Substitutions in a nanobody against orotate phosphoribosyltransferase

The target is orotate phosphoribosyltransferase from Gemmatimonadota.

Target sequence, possibly a single domain: MSPDGLAVIGRLGLSTIQQSGWHVDAVGGMTLGADPVSYAISYASAGLSRPLRAFTVRKEAKTHGTEKLIEGPFRSGDKVVVIEDVITTGGSALRAIEAVRAEGGTVSGVLAVVDREEGGREKLESTGVSVIALATARQIMSVLEKHGDQRP

Starting nanobody, numbered sequentially along the chain: QVQLVESGGGLVQAGDSLRLACAASGIDLDDYAMGWFRQAPGKEREYIARISWSGASTYYADSVKGRYTISRDNAKNTAYLQMNSLKPEDTANYYCAAIIPGYVDTSEEGVEYWGQGTQVTVSS

Folding the sequences together gives this model.
């Protein structure tokens, strides 16, 4: 992801969360794809009186010493936004939601950079969480159709 | 085609142990929490155990807590229920279930796939 793209996503993600009405202490999602977005949002929040902490959900617990999946500055009792780069089926976000709830957090909502509109939003909403996407596949295709004949 | 196939049921005596297995095909169990339910004749189905998609957390009904252990082996795409110190009251048809992660309550609402069931009969 380009530096300019990451900066834009961070600021837009933060603004979206601020406008959502969600109460949020931290942001995070399943490691790899969510991490750059979570960090960009957290970085964008650094100037606020209550910055957002960023955490990561591992795919596997460590073999010894802990059965915890969440790494980084997450605390029991936190209200979080689960982060995705792309929602397809919703599986990654669903796994992160479960991990957060199991470690004593609550999920205020899911924020995705892109919703592919492949059913993942509906599956997530069925668990009682709200979903906001910065872009949908339909929106992306609409922009490409306006400019597709002018650019390779 | 998605299938959950339970095995390991049968007739045992009170005090015995039994291990049920639930083998999945057509889905990857990494994407699911797994649950075990049981239904005795004339009774409603009881949610007795659950293990998270990662294996990091578990739930047990009070009726089985301390005697039953749920586990999973994602490499074999299989979930297990170890049942110890069996009592005649444990006689039931036992069902495994693949549960959408995020449904952590004790309801059937989040169950996406059911097994066909395996009978466990505990004689005195």

The structures and binding outcomes here are all computed predictions, with no affinity measurements behind them.

1. What does I100→L do in the nanobody's CDR3 loop? Prediction: the variant binds worse than its parent, the starting design. I100 rests against the target's L94 and K123, whereas the leucine version cannot be placed reliably on the target. The two side chains have the same size but branch differently, so shape may matter here. The parent stays.

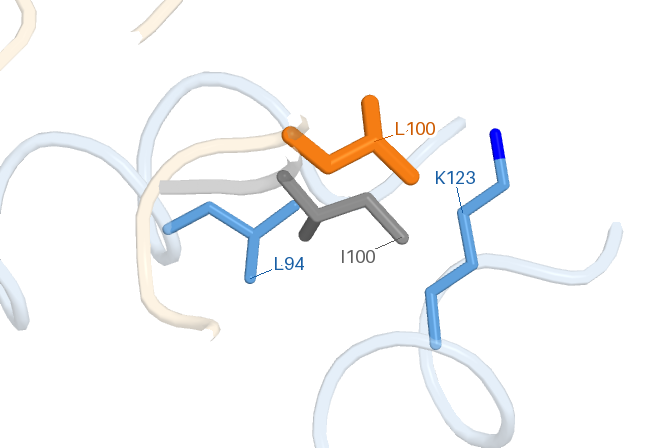
I100→L beside target L94 and K123, with the old side chain in gray, the new one in orange and target residues in blue. Dashes in these pictures mark polar contacts in a single prediction; the text follows the consensus of the predictions, so the two can differ.

2. How does L29→F in CDR1 fare? Prediction: the model makes binding far less likely. L29 has no consistent contact with the target, and with phenylalanine there is no dependable structure of the complex. Contacts do not explain the result, though a larger ring might disturb the loop's own packing. Leucine stays.

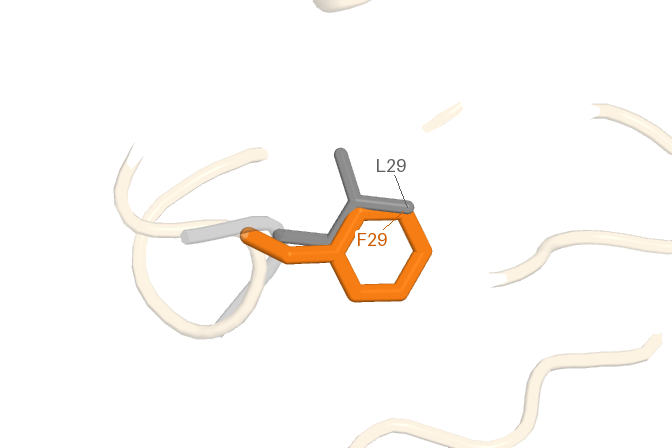
L29→F, overlaid on the parent's pose, with no target residue near enough to draw.

3. What happens with I100→L + V104→I + E109→R, all in CDR3? Prediction: this design is expected to bind better, and it becomes the parent. V104 only grazed the target's E98, but the larger I104 lies against both E98 and R101. Position 109, previously without a lasting contact, now hydrogen bonds to the backbone of target S126. Meanwhile, L100 loses target K123 and only brushes L94. Since I100→L alone was unfavorable, the gain probably comes from one or both of its companions.

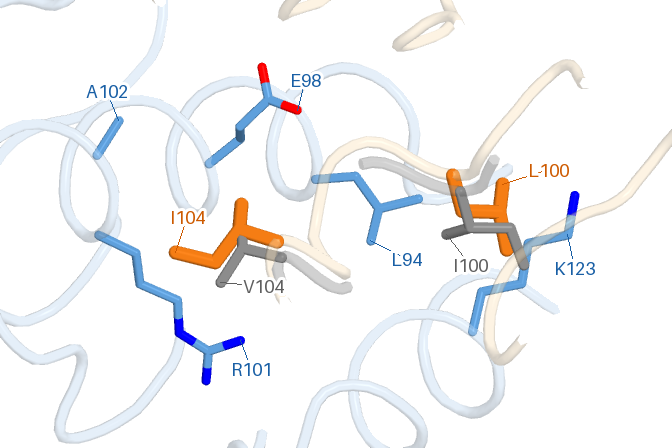
I100→L and V104→I with target L94, E98, R101, A102 and K123.

4. What is the effect of I104→N in CDR3? Prediction: asparagine leaves the nanobody less likely to bind. Isoleucine's packing against target E98 and R101 fades to a light touch. Both target residues have charged tips on hydrocarbon stems, which a nonpolar side chain may cover better than a polar amide does. I104 is kept.

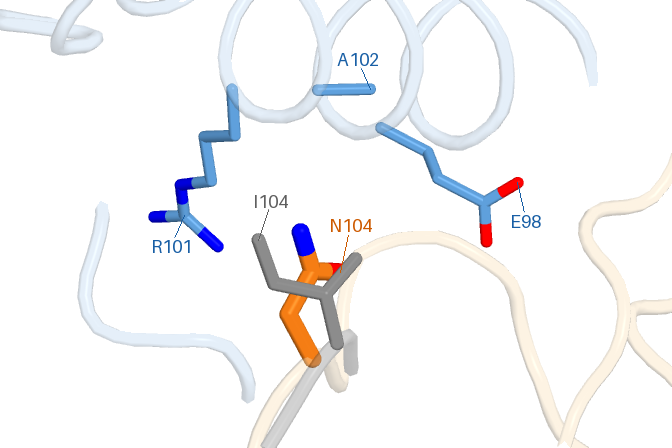
I104→N next to target E98, R101 and A102.

5. What comes of R50→D + S52→T + G102→L, spanning CDR2 and CDR3? Prediction: modelled binding is much worse. In the parent, R50 forms a salt bridge with target E98, S52 grazes the same glutamate, and the backbone of G102 hydrogen bonds to target R101. The variant has no reliable placement. Aspartate would put a negative charge near E98, and leucine might crowd position 102, but this round cannot separate the effects. None of the three is kept.

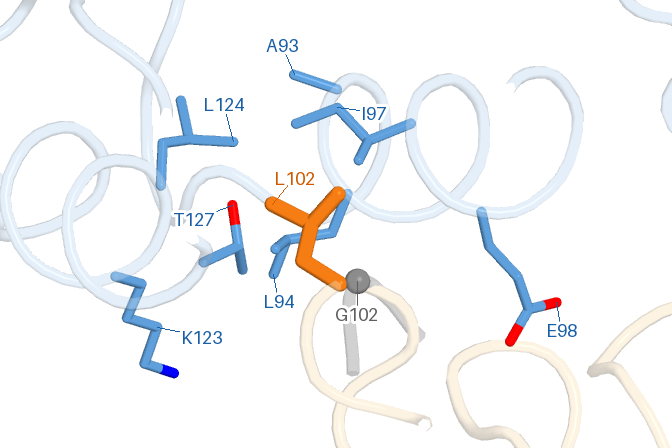
G102→L, overlaid on the parent's pose, among target residues including L94, I97, E98 and T127.

6. How does the design respond to S54→I in CDR2? Prediction: it is far less likely to bind. The small serine sits against target L69, and with isoleucine the model finds no convincing complex. A neighboring leucine might seem to invite a hydrophobic partner, but there may be too little room for a bulky, branched one. S54 remains.

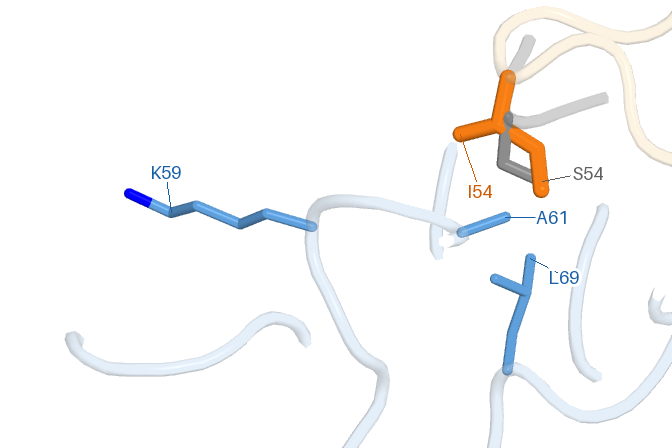
S54→I near target K59, A61 and L69.

7. What about L100→I, which returns this CDR3 position to its starting residue? Prediction: the variant is computed to bind better. Where leucine only skimmed target L94, isoleucine settles against both L94 and K123. Isoleucine has now outdone leucine in two backgrounds, which suggests that branching close to the backbone suits this surface. The new parent carries I100 along with I104 and R109.

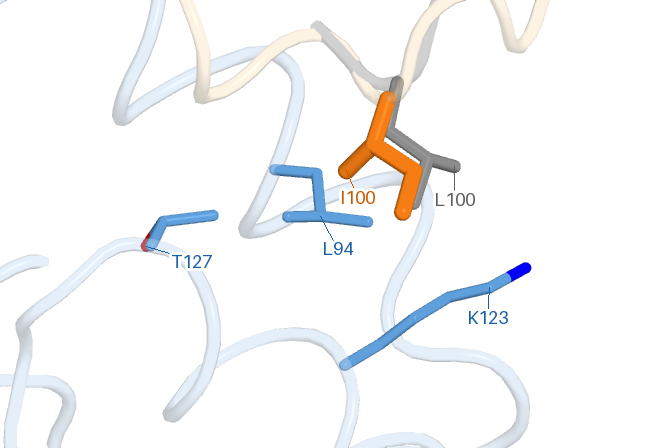
L100→I with target L94, K123 and T127.

8. What does P101→A do in CDR3? Prediction: binding is about as likely as before. Proline contacts target L94, R95 and E98, and alanine keeps L94 and E98 while letting go of R95. Neither the rigid ring nor that particular contact seems essential. The parent retains proline.

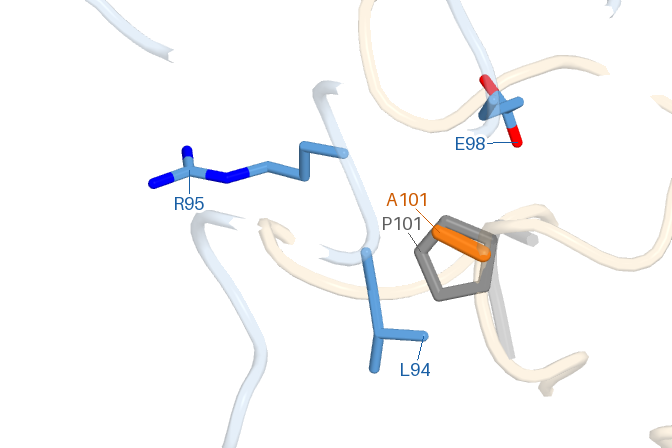
P101→A beside target L94, R95 and E98.

9. How does G102→A in CDR3 turn out? Prediction: the nanobody is more likely to bind, by the model. Alanine preserves the hydrogen bond from its backbone to target R101 and adds packing against target I97 and T127. Next door, the nanobody's Y103 loses its packing on target S126 and its hydrogen bond to that serine's side chain. The new methyl group plausibly fills a small hollow, outweighing those losses. This design becomes the parent.

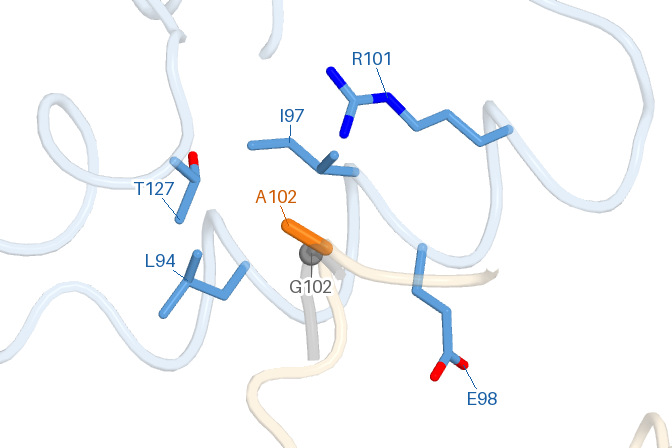
G102→A among target L94, I97, E98, R101 and T127.

10. What follows from D31→E in CDR1? Prediction: expected binding is essentially unchanged. Aspartate forms a salt bridge with target R95, while the longer glutamate makes only glancing contact with target G91 and R95. The bridge may contribute little, or a nearby negative charge may be enough. D31 stays.

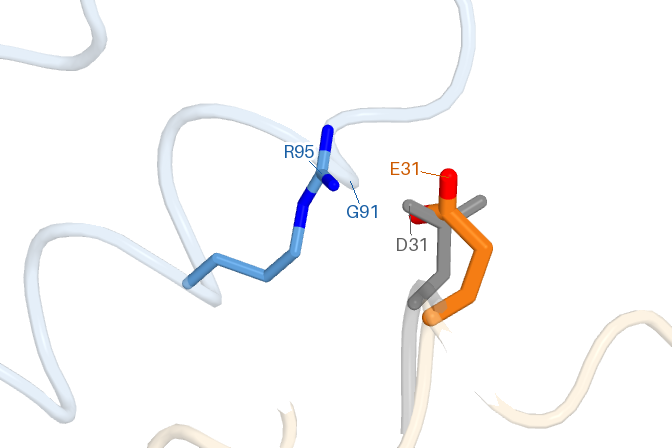
D31→E with target G91 and R95.

11. What happens with A33→R, also in CDR1? Prediction: the variant is expected to bind much worse. Alanine lightly touches target E98, and arginine yields no trustworthy complex. Although its charge complements the glutamate, arginine may be too large for this spot, and the nanobody's R50 already pairs with E98. Alanine is retained.

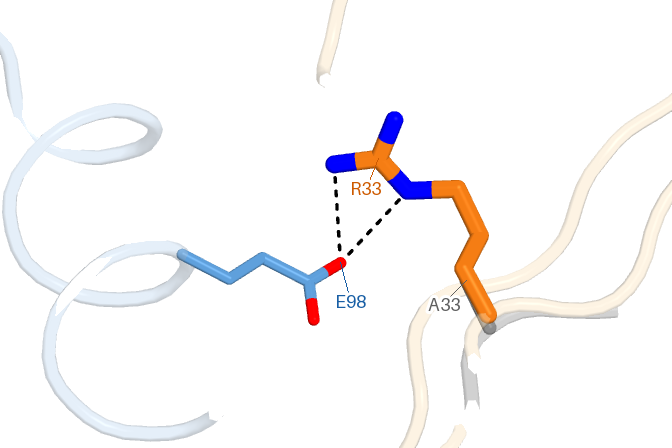
A33→R beside target E98.

12. How does the CDR3 combination I100→Q + Y103→F + E112→D fare? Prediction: binding becomes far less likely. Q100 only brushes target L94 and K123, where isoleucine packed. F103 still meets target T127 but loses the hydrogen bond to the S126 backbone, and the shorter D112 gives up the salt bridge to target K123. Loosening two contacts with that lysine could explain the drop, though no single substitution can be blamed. The parent stands.

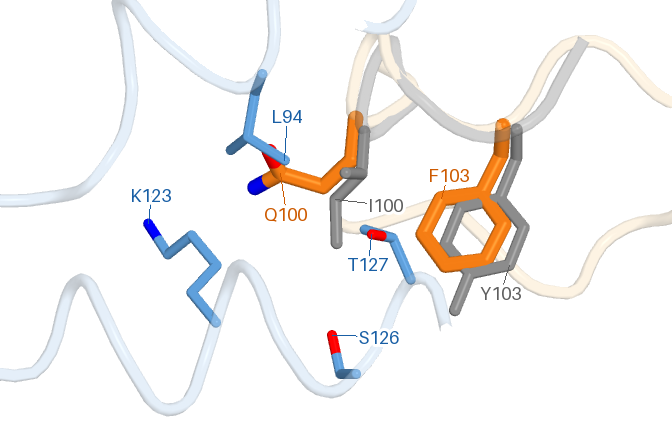
I100→Q and Y103→F with target L94, K123, S126 and T127.

13. What does Y103→F do on its own? Prediction: modelled binding is about the same. Removing the hydroxyl removes the hydrogen bond to the backbone of target S126, while the ring stays against T127. That bond appears dispensable, which points to I100→Q, E112→D or both as the likely trouble in round 12. The parent keeps tyrosine.

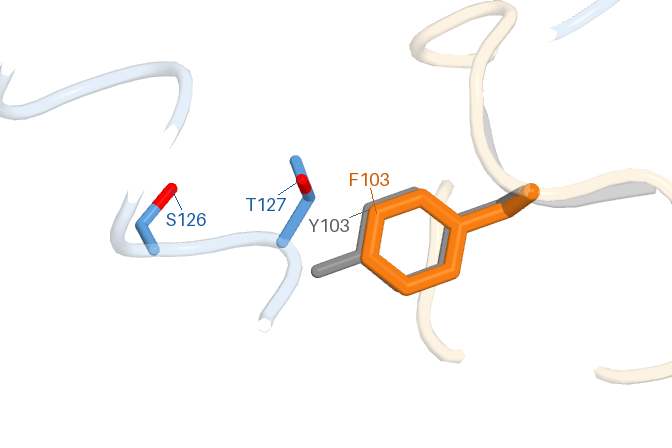
Y103→F next to target S126 and T127.

14. What is the effect of D30→Y in CDR1? Prediction: the variant is roughly as likely to bind as the parent. Aspartate hardly reaches target R95, whereas tyrosine lies against it and hydrogen bonds to the backbone of target K59. Elsewhere, the nanobody's P101 loses its packing with target R95, and its A102 with target I97. The gains in one loop may be offset by the losses in another. D30 remains.

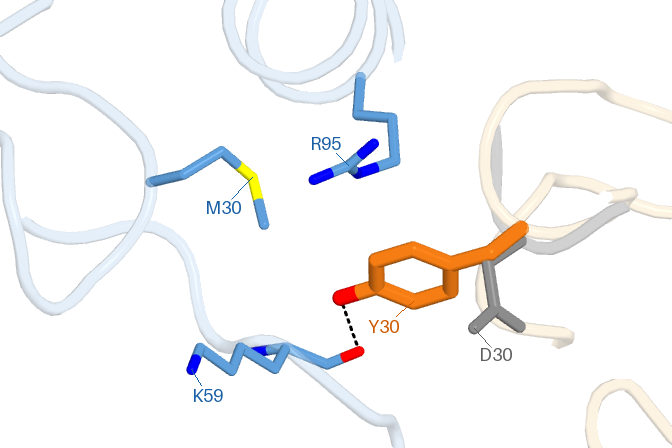
D30→Y near target M30, K59 and R95.

15. What about A102→L in the nanobody's CDR3? Prediction: computed binding is much worse. Leucine keeps alanine's contacts with target I97 and T127 and adds L94 and E98, but the backbone hydrogen bond to target R101 disappears. The nanobody's D31, I51 and W53 pick up contacts with target G91, H64 and V57, respectively. However, R50 loses its salt bridge to target E98, I100 its packing on target K123, and P101 its packing on target R95. Such widespread changes suggest that leucine overfills the hollow and shifts the whole nanobody. Alanine is kept.

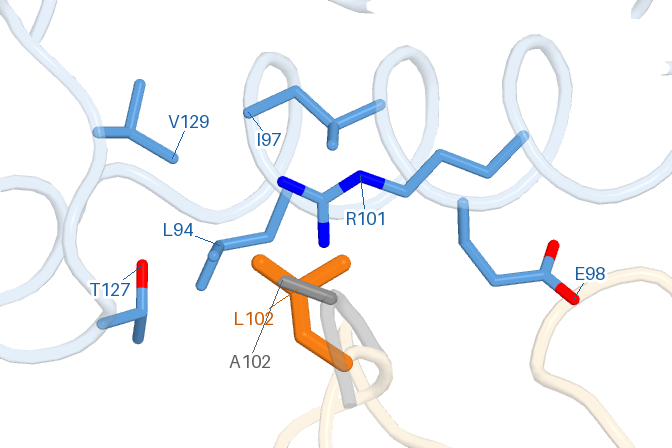
Nanobody A102→L among target L94, I97, E98, R101, T127 and V129.

16. How does E112→Y in CDR3 turn out? Prediction: by the model, the design is much less likely to bind. Glutamate forms a salt bridge with target K123, and the tyrosine variant cannot be positioned with any certainty. Together with the contact lost by aspartate in round 12, this suggests a need for both negative charge and reach. E112 stays.

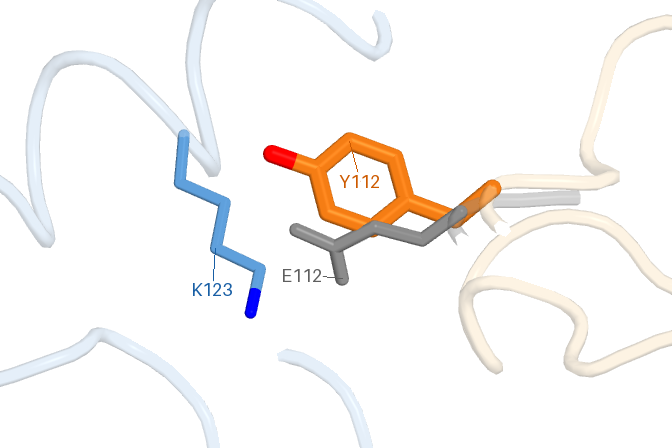
E112→Y beside target K123.

17. What comes of W53→D + S54→D + Y103→F, across CDR2 and CDR3? Prediction: much worse binding is expected. The parent's W53 spreads over target M30, K59, L69, R95 and E98, with hydrogen bonds to E98 and the R95 backbone. S54 meets target L69, and Y103 meets target S126 and T127. No dependable complex emerges for the variant. Since Y103→F alone was neutral, suspicion falls on the CDR2 pair, which removes a broad aromatic surface and brings negative charge toward E98. The parent is unchanged.

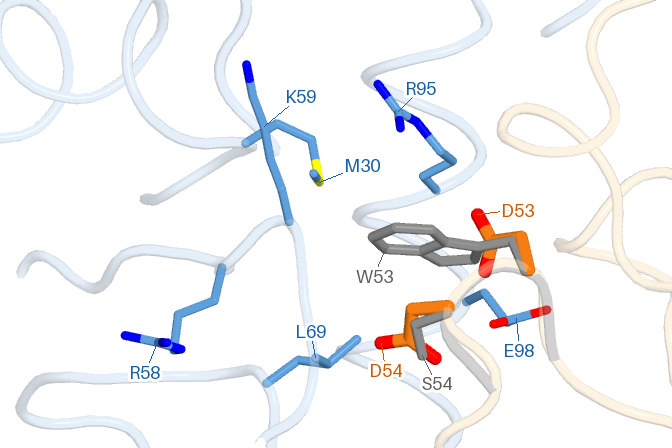
W53→D and S54→D, overlaid on the parent's pose, with target M30, R58, K59, L69, R95 and E98.

18. What does I100→Y do in CDR3? Prediction: tyrosine makes binding far less likely. It still lies against target K123 but loses isoleucine's contact with L94, and the salt bridge from the nanobody's E112 to K123 also breaks. The large ring may fit poorly and disturb the lysine's position. I100 is retained.

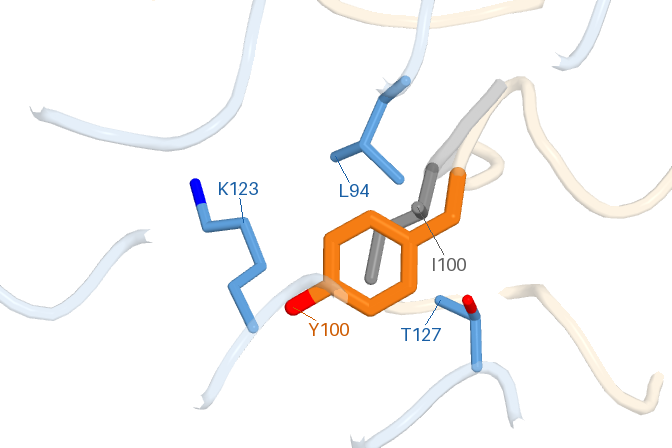
I100→Y with target L94, K123 and T127.

The best design is the one from round 9. It differs from the start by G102→A + V104→I + E109→R and is predicted to bind far better, with a confidently modelled interface.

Final sequence: QVQLVESGGGLVQAGDSLRLACAASGIDLDDYAMGWFRQAPGKEREYIARISWSGASTYYADSVKGRYTISRDNAKNTAYLQMNSLKPEDTANYYCAAIIPAYIDTSERGVEYWGQGTQVTVSS

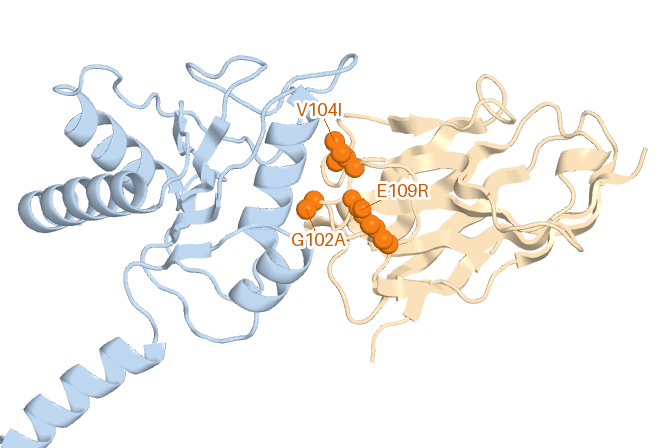
The whole final complex, with the target in pale blue, the nanobody in pale orange and the side chains that differ from the start as orange spheres.

What does this target want from a binder? In CDR3, the predictions favor nonpolar side chains of closely matched size against the target's helices. That means isoleucine at 100 against target L94 and K123, alanine at 102 against target I97 and T127, and isoleucine at 104 along target E98 and R101. I104 arrived together with R109, so their contributions are not separated, and R109 has no steady contact in the final interface.

Around this patch, the favored designs pair the nanobody's E112 with target K123 and its R50 with target E98. They also keep the broad ring of W53 and a small serine at 54 beside target L69. The case for R50 and W53 rests on their contacts and on combined substitutions. There is more freedom elsewhere: tyrosine at 30, glutamate at 31, alanine at 101 and phenylalanine at 103 each leave predicted binding about level.

The predictions argue against extra bulk at nanobody positions 29, 33 and 54, leucine at 102, asparagine at 104, leucine or tyrosine at 100, and tyrosine at 112. They also disfavor new contacts that come at the expense of the salt bridges to target E98 and K123.